# Designing a nanobody against a DUF2513 protein

The target is a DUF2513 domain-containing protein from Bacillota.

Target sequence: MKLNPDCIRDILLAVEENTGYRKELQISRALPLPEQLQKYDFETVAYHAKQCIMAGLLVKGHPFLRVEIPIADLTPAGHDFLANIRADTNWNRVKQKAKSVGSESLSILIQIASQVITSMLTQLHGF

Starting nanobody, numbered sequentially like the target: QVQLVESGGGLVQPGGRLRLSCAASGFGNSILYMQWYRQSPGTERELVAAIRFRGNRKDYGDSVKGRFTISRDNAKTTVYLEMNSLKPEDTATYYCSALTRPLLYWGRGTQVTVSS

Here is the predicted structure of the unmutated complex.
Amino acid sequence: MKLNPDCIRDILLAVEENTGYRKELQISRALPLPEQLQKYDFETVAYHAKQCIMAGLLVKGHPFLRVEIPIADLTPAGHDFLANIRADTNWNRVKQKAKSVGSESLSILIQIASQVITSMLTQLHGF
Amino acid sequence: QVQLVESGGGLVQPGGRLRLSCAASGFGNSILYMQWYRQSPGTERELVAAIRFRGNRKDYGDSVKGRFTISRDNAKTTVYLEMNSLKPEDTATYYCSALTRPLLYWGRGTQVTVSS
Repeated sequence: MKLNPDCIRDILLAVEENTGYRKELQISRALPLPEQLQKYDFETVAYHAKQCIMAGLLVKGHPFLRVEIPIADLTPAGHDFLANIRADTNWNRVKQKAKSVGSESLSILIQIASQVITSMLTQLHGF
Repeated sequence: QVQLVESGGGLVQPGGRLRLSCAASGFGNSILYMQWYRQSPGTERELVAAIRFRGNRKDYGDSVKGRFTISRDNAKTTVYLEMNSLKPEDTATYYCSALTRPLLYWGRGTQVTVSS
């Protein structure tokens, strides 16, 4: 499935809102999606959530029975990435820079997001 | 303001019995399932038993099947775990959890220690 960068950010926001001390999120075909994710179908959310877990942005949760994608929390890396892309202006810049280098892979989005924040004080380097 | 409160843990000899209770409050009618998990030091949480809050569905982990029984009292929004023929390997913190749509909530846990 083609990566949808906006689905990635929406997943991180949904996890941030719906997880905490003794509270976990269960992404399953048999359960309604959280509000932030209802604009996507299950297959899209499942694919992107698995990509986030594999990239080390999400902590695996405890599955209720056969829940496909249990999510316990954001990792420290997940929190850092979300902080870098939370604002639409920063997120739009990150996506534009990813397109200009010919890749919107999750690893590239993470790298560019860190660079955009780091270079805010010294915006002397163009792409 | 949702809350899950486990009780009934303690120290018991091998072959003994305990009954755990988990009272749920603040959920209204949102609970689909309630369940018991356990965790020993240095391990991940293991499913012990689950019960659907409507209907007759019950599920058990293989290690406790035939020894443990899950039940519910819907009027009190409470689930019970009847534990029989307890073994040292049943020593763990036992957690109650409740599944709503799509959130899983956990209690603080109650300690069960099986020791001679």

Nothing here has been measured: all structures and binding outcomes are computed predictions.

## Design 1

Q: Make a call on the binder mutations Y to L at position 33 and L to A at position 99: keep, cut, or indifferent?

A: Cut; predicted binding worsens. In the starting binder, Y33 in CDR1 and L99 in CDR3 both rest against target F64. Smaller side chains may leave that ring poorly covered, but the mutant has no reliable pose to check. The start remains the running best.

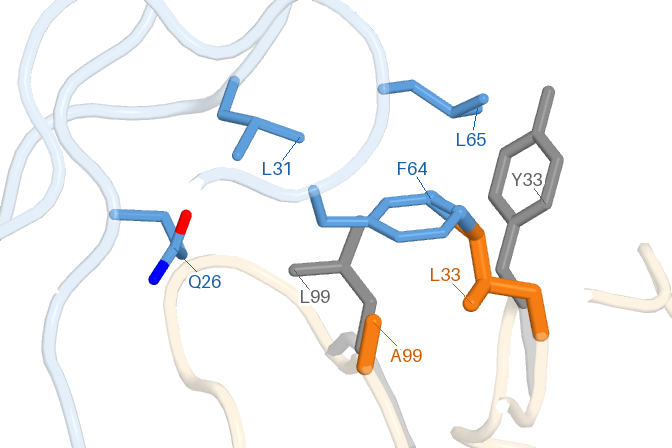
Y to L at position 33 and L to A at position 99 near target F64, with old side chains gray, new ones orange and target residues blue. Dashes in these pictures mark polar contacts in a single prediction; the description keeps to bonds found in a majority of the models.

## Design 2

Q: With P to K at position 102 and L to I at position 103, is this predicted to be the better binder?

A: Yes, predicted better. In CDR3, K102 keeps the backbone hydrogen bond to target Q26 and the contact with target L25, while trading target L31 for P34. I103 stays against target N18 and shifts from target L25 to K23. Lysine's long hydrocarbon stem may suit this nonpolar patch, though neither mutation is tested alone. Both enter the running best.

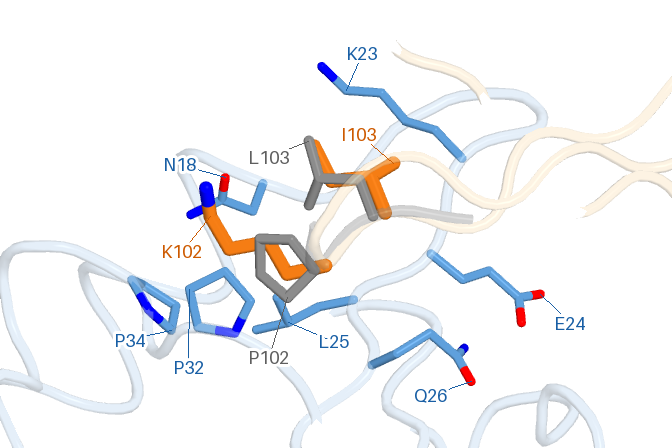
P to K at position 102 and L to I at position 103, with target N18, K23, L25, Q26 and P34.

## Design 3

Q: Are D to Y at position 59, L to F at position 99 and L to K at position 104 together neutral for binding?

A: No, they are predicted to be detrimental and are dropped. Y59 in CDR2 still touches target L65, and F99 adds target Q26 to its contacts. K104 in CDR3 gains a hydrogen bond to the backbone of target H62 but leaves target F64. Losing that nonpolar contact may cost more than the bond repays.

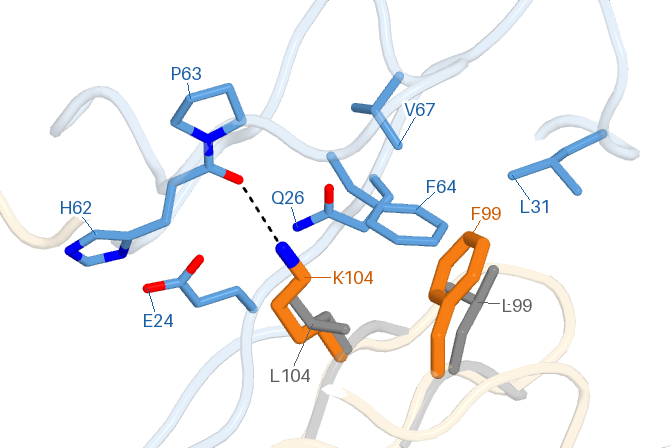
L to F at position 99 and L to K at position 104, with target Q26, H62 and F64.

## Design 4

Q: Claim: I to W at position 103 plus Y to R at position 105 beats the running best. Agree or disagree?

A: Disagree; it is predicted to bind far worse. W103 loses target N18, and R105 puts a positive charge beside target K23. Elsewhere, binder Y33 leaves target F64, K102 leaves target L25, and framework Y37 loses its hydrogen bond to the backbone of target P63. Bulk and repulsion plausibly unseat the binder.

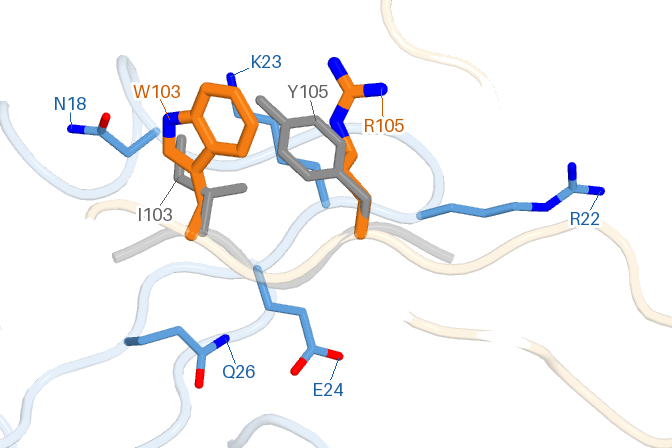
I to W at position 103 and Y to R at position 105, with target N18 and K23.

## Design 5

Q: Keep, cut, or indifferent: D to A at position 59, L to Y at position 99 and L to F at position 104?

A: Cut; predicted binding worsens sharply. D59 lay against target L65, and both leucines against target F64. Aromatic replacements might crowd that ring, but the model cannot place this binder with confidence, so the cause stays open.

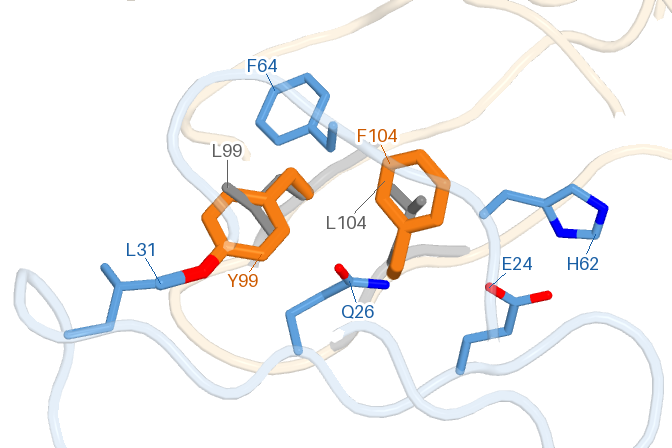
L to Y at position 99 and L to F at position 104, with target Q26, L31 and F64.

## Design 6

Q: Do Y to P at position 33, D to L at position 59 and L to Y at position 104 give a better predicted binder?

A: No, predicted far worse. The original residues touch target Q26, F64 and L65, and no dependable pose shows what replaces those contacts. Proline could distort CDR1, or tyrosine could be too bulky at 104.

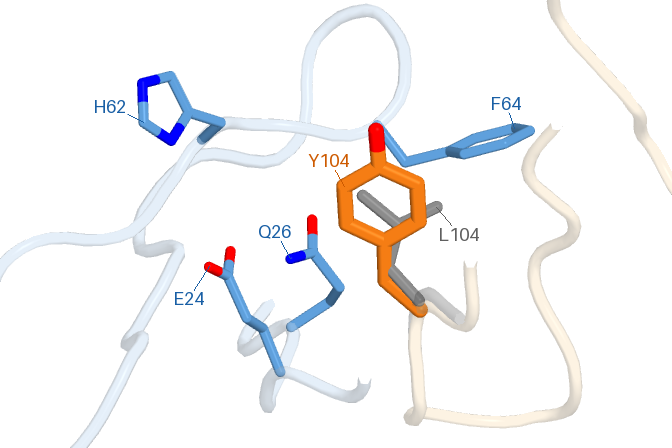
L to Y at position 104, with target E24, Q26, H62 and F64.

## Design 7

Q: Is A to R at position 50 with L to Q at position 99 a neutral change?

A: No, it is predicted to be detrimental. In CDR2, A50 only grazes target L65, whereas R50 reaches target F64 and L65. However, Q99 loses target L31, and binder K102 slips off target L25 and P34. Polar groups may be a poor match around the hydrophobic F64.

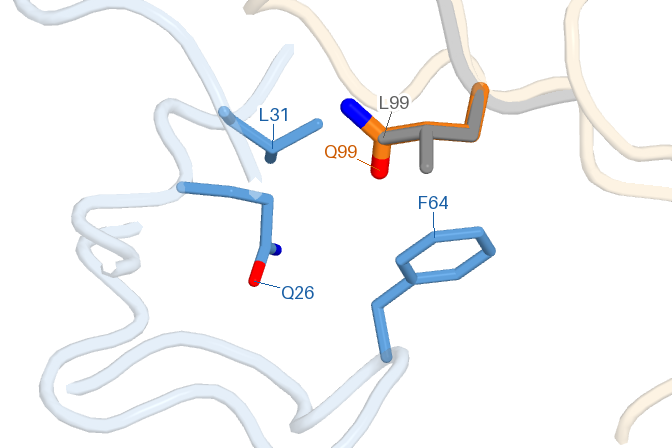
L to Q at position 99, with target Q26, L31 and F64.

## Design 8

Q: Claim: G to D at position 55 plus L to M at position 104 beats the running best. Agree or disagree?

A: Disagree; predicted binding is about equal, so neither is adopted. Position 55 in CDR2 has no lasting target contact either way. M104, nonpolar and close to leucine in size, preserves the backbone hydrogen bond to target E24 and the packing against target Q26 and F64.

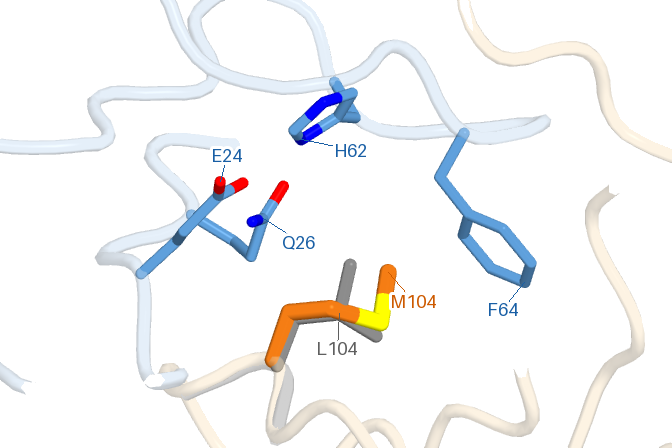
L to M at position 104, with target E24, Q26 and F64.

## Design 9

Q: What is the call on R to K at position 101 and I to S at position 103: keep, cut, or indifferent?

A: Cut; predicted binding worsens. K101 in CDR3 touches target P32 just as arginine did. S103 still meets target K23 but replaces packing against target N18 with a hydrogen bond to its backbone, and binder K102 loses target L25. Serine may be too small to seat this stretch of the loop.

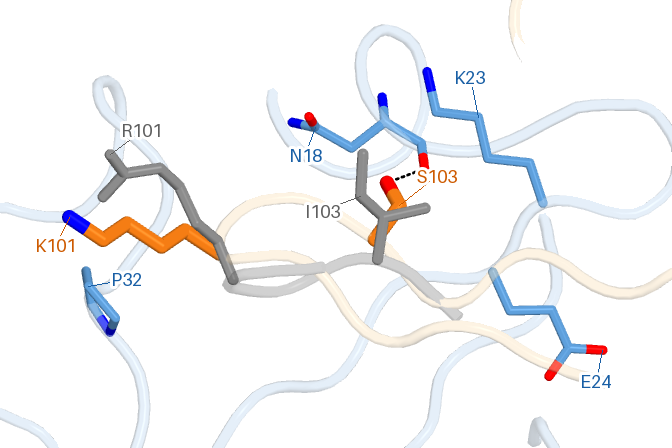
R to K at position 101 and I to S at position 103, with target N18, K23 and P32.

## Design 10

Q: Is the variant with R to K at position 101 and K to Y at position 102 predicted to be the better binder?

A: Yes, predicted better. K101 keeps target P32. Y102 retains lysine's contacts and adds target P32 and L33, while framework L47 gains target L65. A flat ring suits a proline- and leucine-rich surface, making tyrosine the likelier contributor, although it is not isolated. Both mutations join the running best.

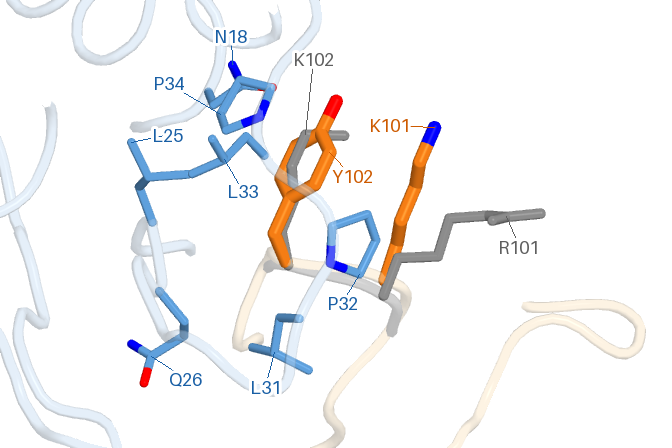
R to K at position 101 and K to Y at position 102, with target L25, P32, L33 and P34.

## Design 11

Q: Is M to R at position 34 with L to M at position 104 neutral for binding?

A: Yes, predicted neutral. Neither residue at 34, in CDR1, engages the target steadily, and M104 reproduces leucine's contacts. Binder Y102 picks up target N18 without apparent benefit. The running best stands.

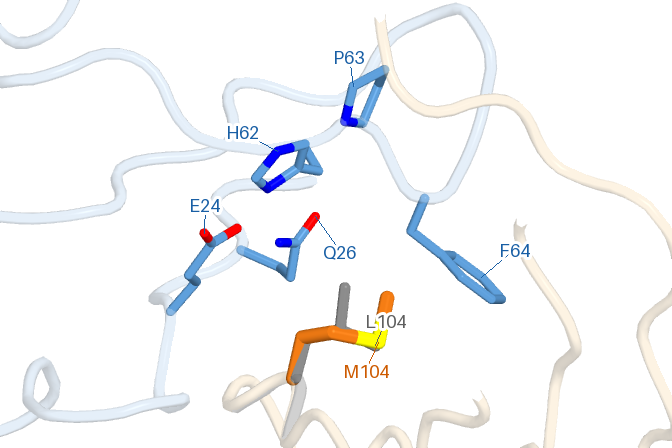
L to M at position 104, with target E24, Q26 and F64.

## Design 12

Q: Claim: D to N at position 59, Y to H at position 102 and L to P at position 104 improve on the running best. Agree or disagree?

A: Disagree; predicted binding is far worse, with no trustworthy pose. D59 only brushed target L65, but Y102 covered a broad patch and L104 paired with the backbone of target E24. Proline has no amide hydrogen and fits strands poorly, so it may break that pairing.

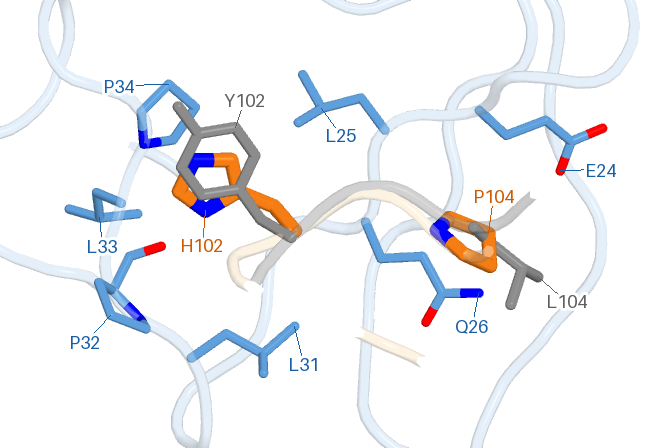
Y to H at position 102 and L to P at position 104, with target E24, L25, Q26 and P34.

## Design 13

Q: Keep, cut, or indifferent: Y to M at position 33 and L to M at position 104?

A: Indifferent; predicted binding is flat, and the running best stays. Both methionines maintain contact with target F64, and M104 holds its backbone bond to target E24. Position 33 apparently does not need an aromatic ring.

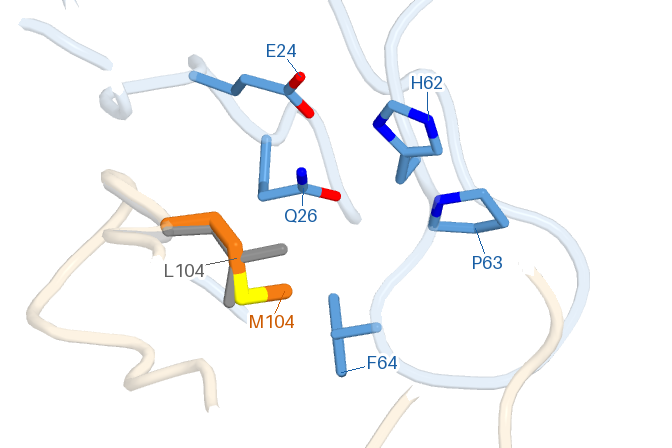
L to M at position 104, with target E24, Q26 and F64.

## Design 14

Q: With D to I at position 59, Y to S at position 102 and L to H at position 104, is this the better predicted binder?

A: No, predicted far worse. I59 makes firmer contact with target L65, but S102 gives up all of tyrosine's packing and H104 loses target F64. The backbone bonds to target E24 and Q26 survive, suggesting that they need nonpolar packing alongside them.

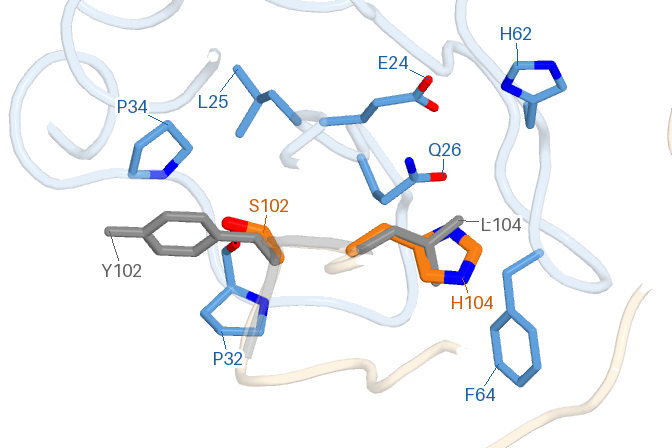
Y to S at position 102 and L to H at position 104, with target L25, P32, P34 and F64.

## Design 15

Q: Are S to P at position 30, Y to S at position 33 and L to M at position 104 together neutral?

A: No, they are predicted to be beneficial, and all three enter the running best. Position 30 in CDR1 makes no steady contact before or after, S33 now only skims target F64, and M104 keeps leucine's contacts. Binder Y102 gains target N18, as it did in neutral design 11, so contacts do not explain the gain. Since M104 appears in neutral designs, the CDR1 mutations may be responsible, perhaps by stiffening the loop or relieving crowding.

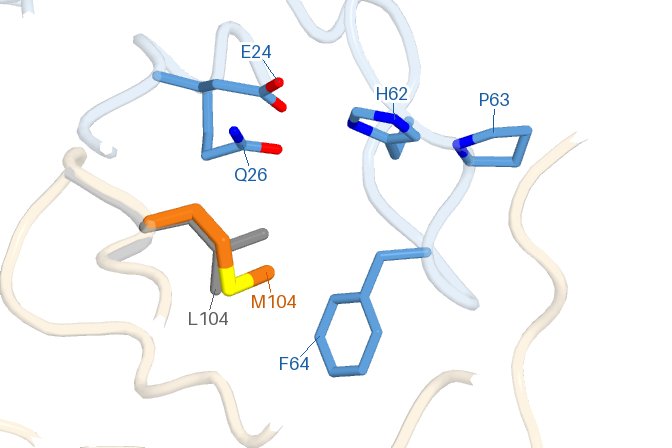
L to M at position 104, with target E24, Q26 and F64.

## Design 16

Q: Claim: L to Q at position 32 plus S to F at position 33 beats the running best. Agree or disagree?

A: Disagree; it is predicted to bind worse. Q32 in CDR1, like leucine, scarcely reaches target L31, while F33 restores packing against target F64. The contacts do not account for the loss, but more contact is evidently no guarantee of improvement.

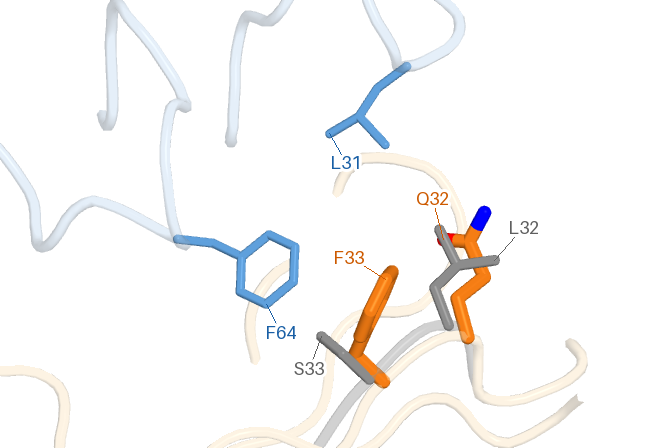
L to Q at position 32 and S to F at position 33, with target L31 and F64.

## Design 17

Q: Make a call on L to E at position 99 and Y to R at position 102: keep, cut, or indifferent?

A: Cut; predicted binding worsens greatly. E99 loses target Q26 and hardly meets target L31 and F64. R102 loses target N18, P32 and L33. Binder Y37 gains target F64, but charged groups probably replace too much nonpolar packing.

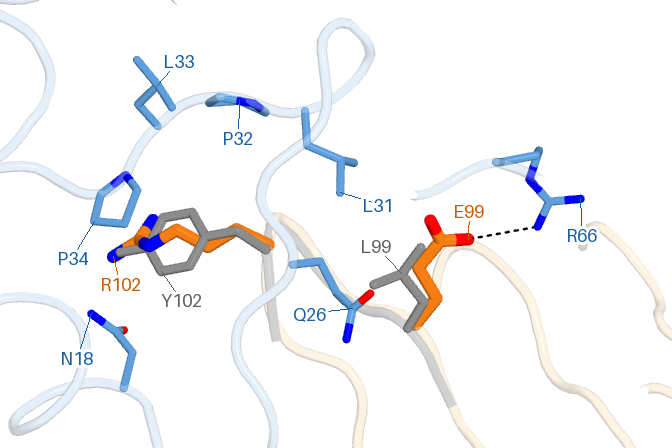
L to E at position 99 and Y to R at position 102, with target N18, L31, P32 and L33.

## Design 18

Q: Do Y to F at position 102 and I to F at position 103 make a better predicted binder?

A: No, predicted far worse. Both phenylalanines touch the same target residues as their predecessors, so the contacts offer no explanation. The tyrosine hydroxyl may matter, or a ring may fit badly at 103, which would agree with design 4.

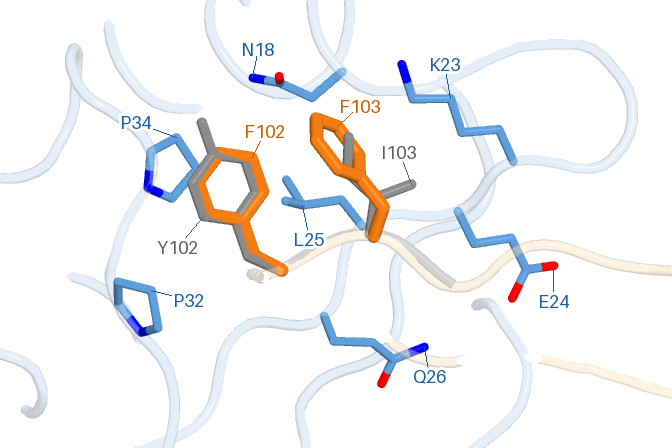
Y to F at position 102 and I to F at position 103, with target N18, K23, L25 and P34.

## What this target wants from a binder

Design 15 is the overall best, with a confidently modelled interface and far better predicted binding than the start. It differs by carrying P30, S33, K101, Y102, I103 and M104.

Final sequence: QVQLVESGGGLVQPGGRLRLSCAASGFGNPILSMQWYRQSPGTERELVAAIRFRGNRKDYGDSVKGRFTISRDNAKTTVYLEMNSLKPEDTATYYCSALTKYIMYWGRGTQVTVSS

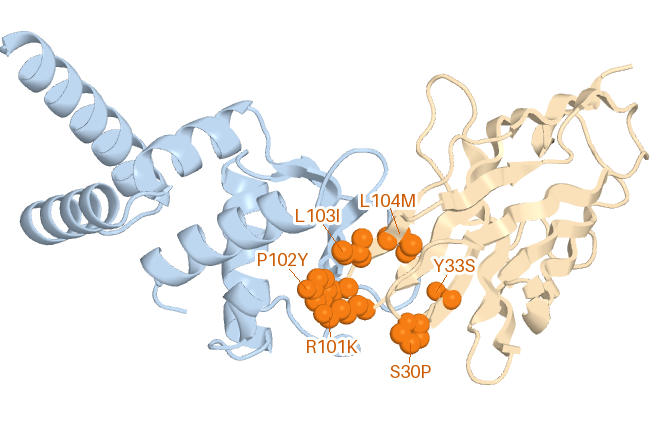
The whole final complex, with the target pale blue, the binder pale orange and side chains that differ from the start as orange spheres.

The predictions favor a binder that runs alongside the target's strand, with backbone hydrogen bonds from binder 102, 104 and 106 to target Q26, E24 and R22. They favor tyrosine at 102 across target L25 and P32 to P34, isoleucine at 103 against target N18 and K23, and leucine at 99 with leucine or methionine at 104 against target F64. Binder Q35, Y37, R45, L47 and D59 support the target's H62 to L65 loop, and Y105 rests on target K23. Serine suffices at 33, at least alongside P30.

Designs fare worse in the predictions with polar or aromatic replacements at 99 or 104, proline at 104, serine or a ring at 103, arginine at 105, or a substitute for Y102. These mutations all come in combinations, so each warning is an inference.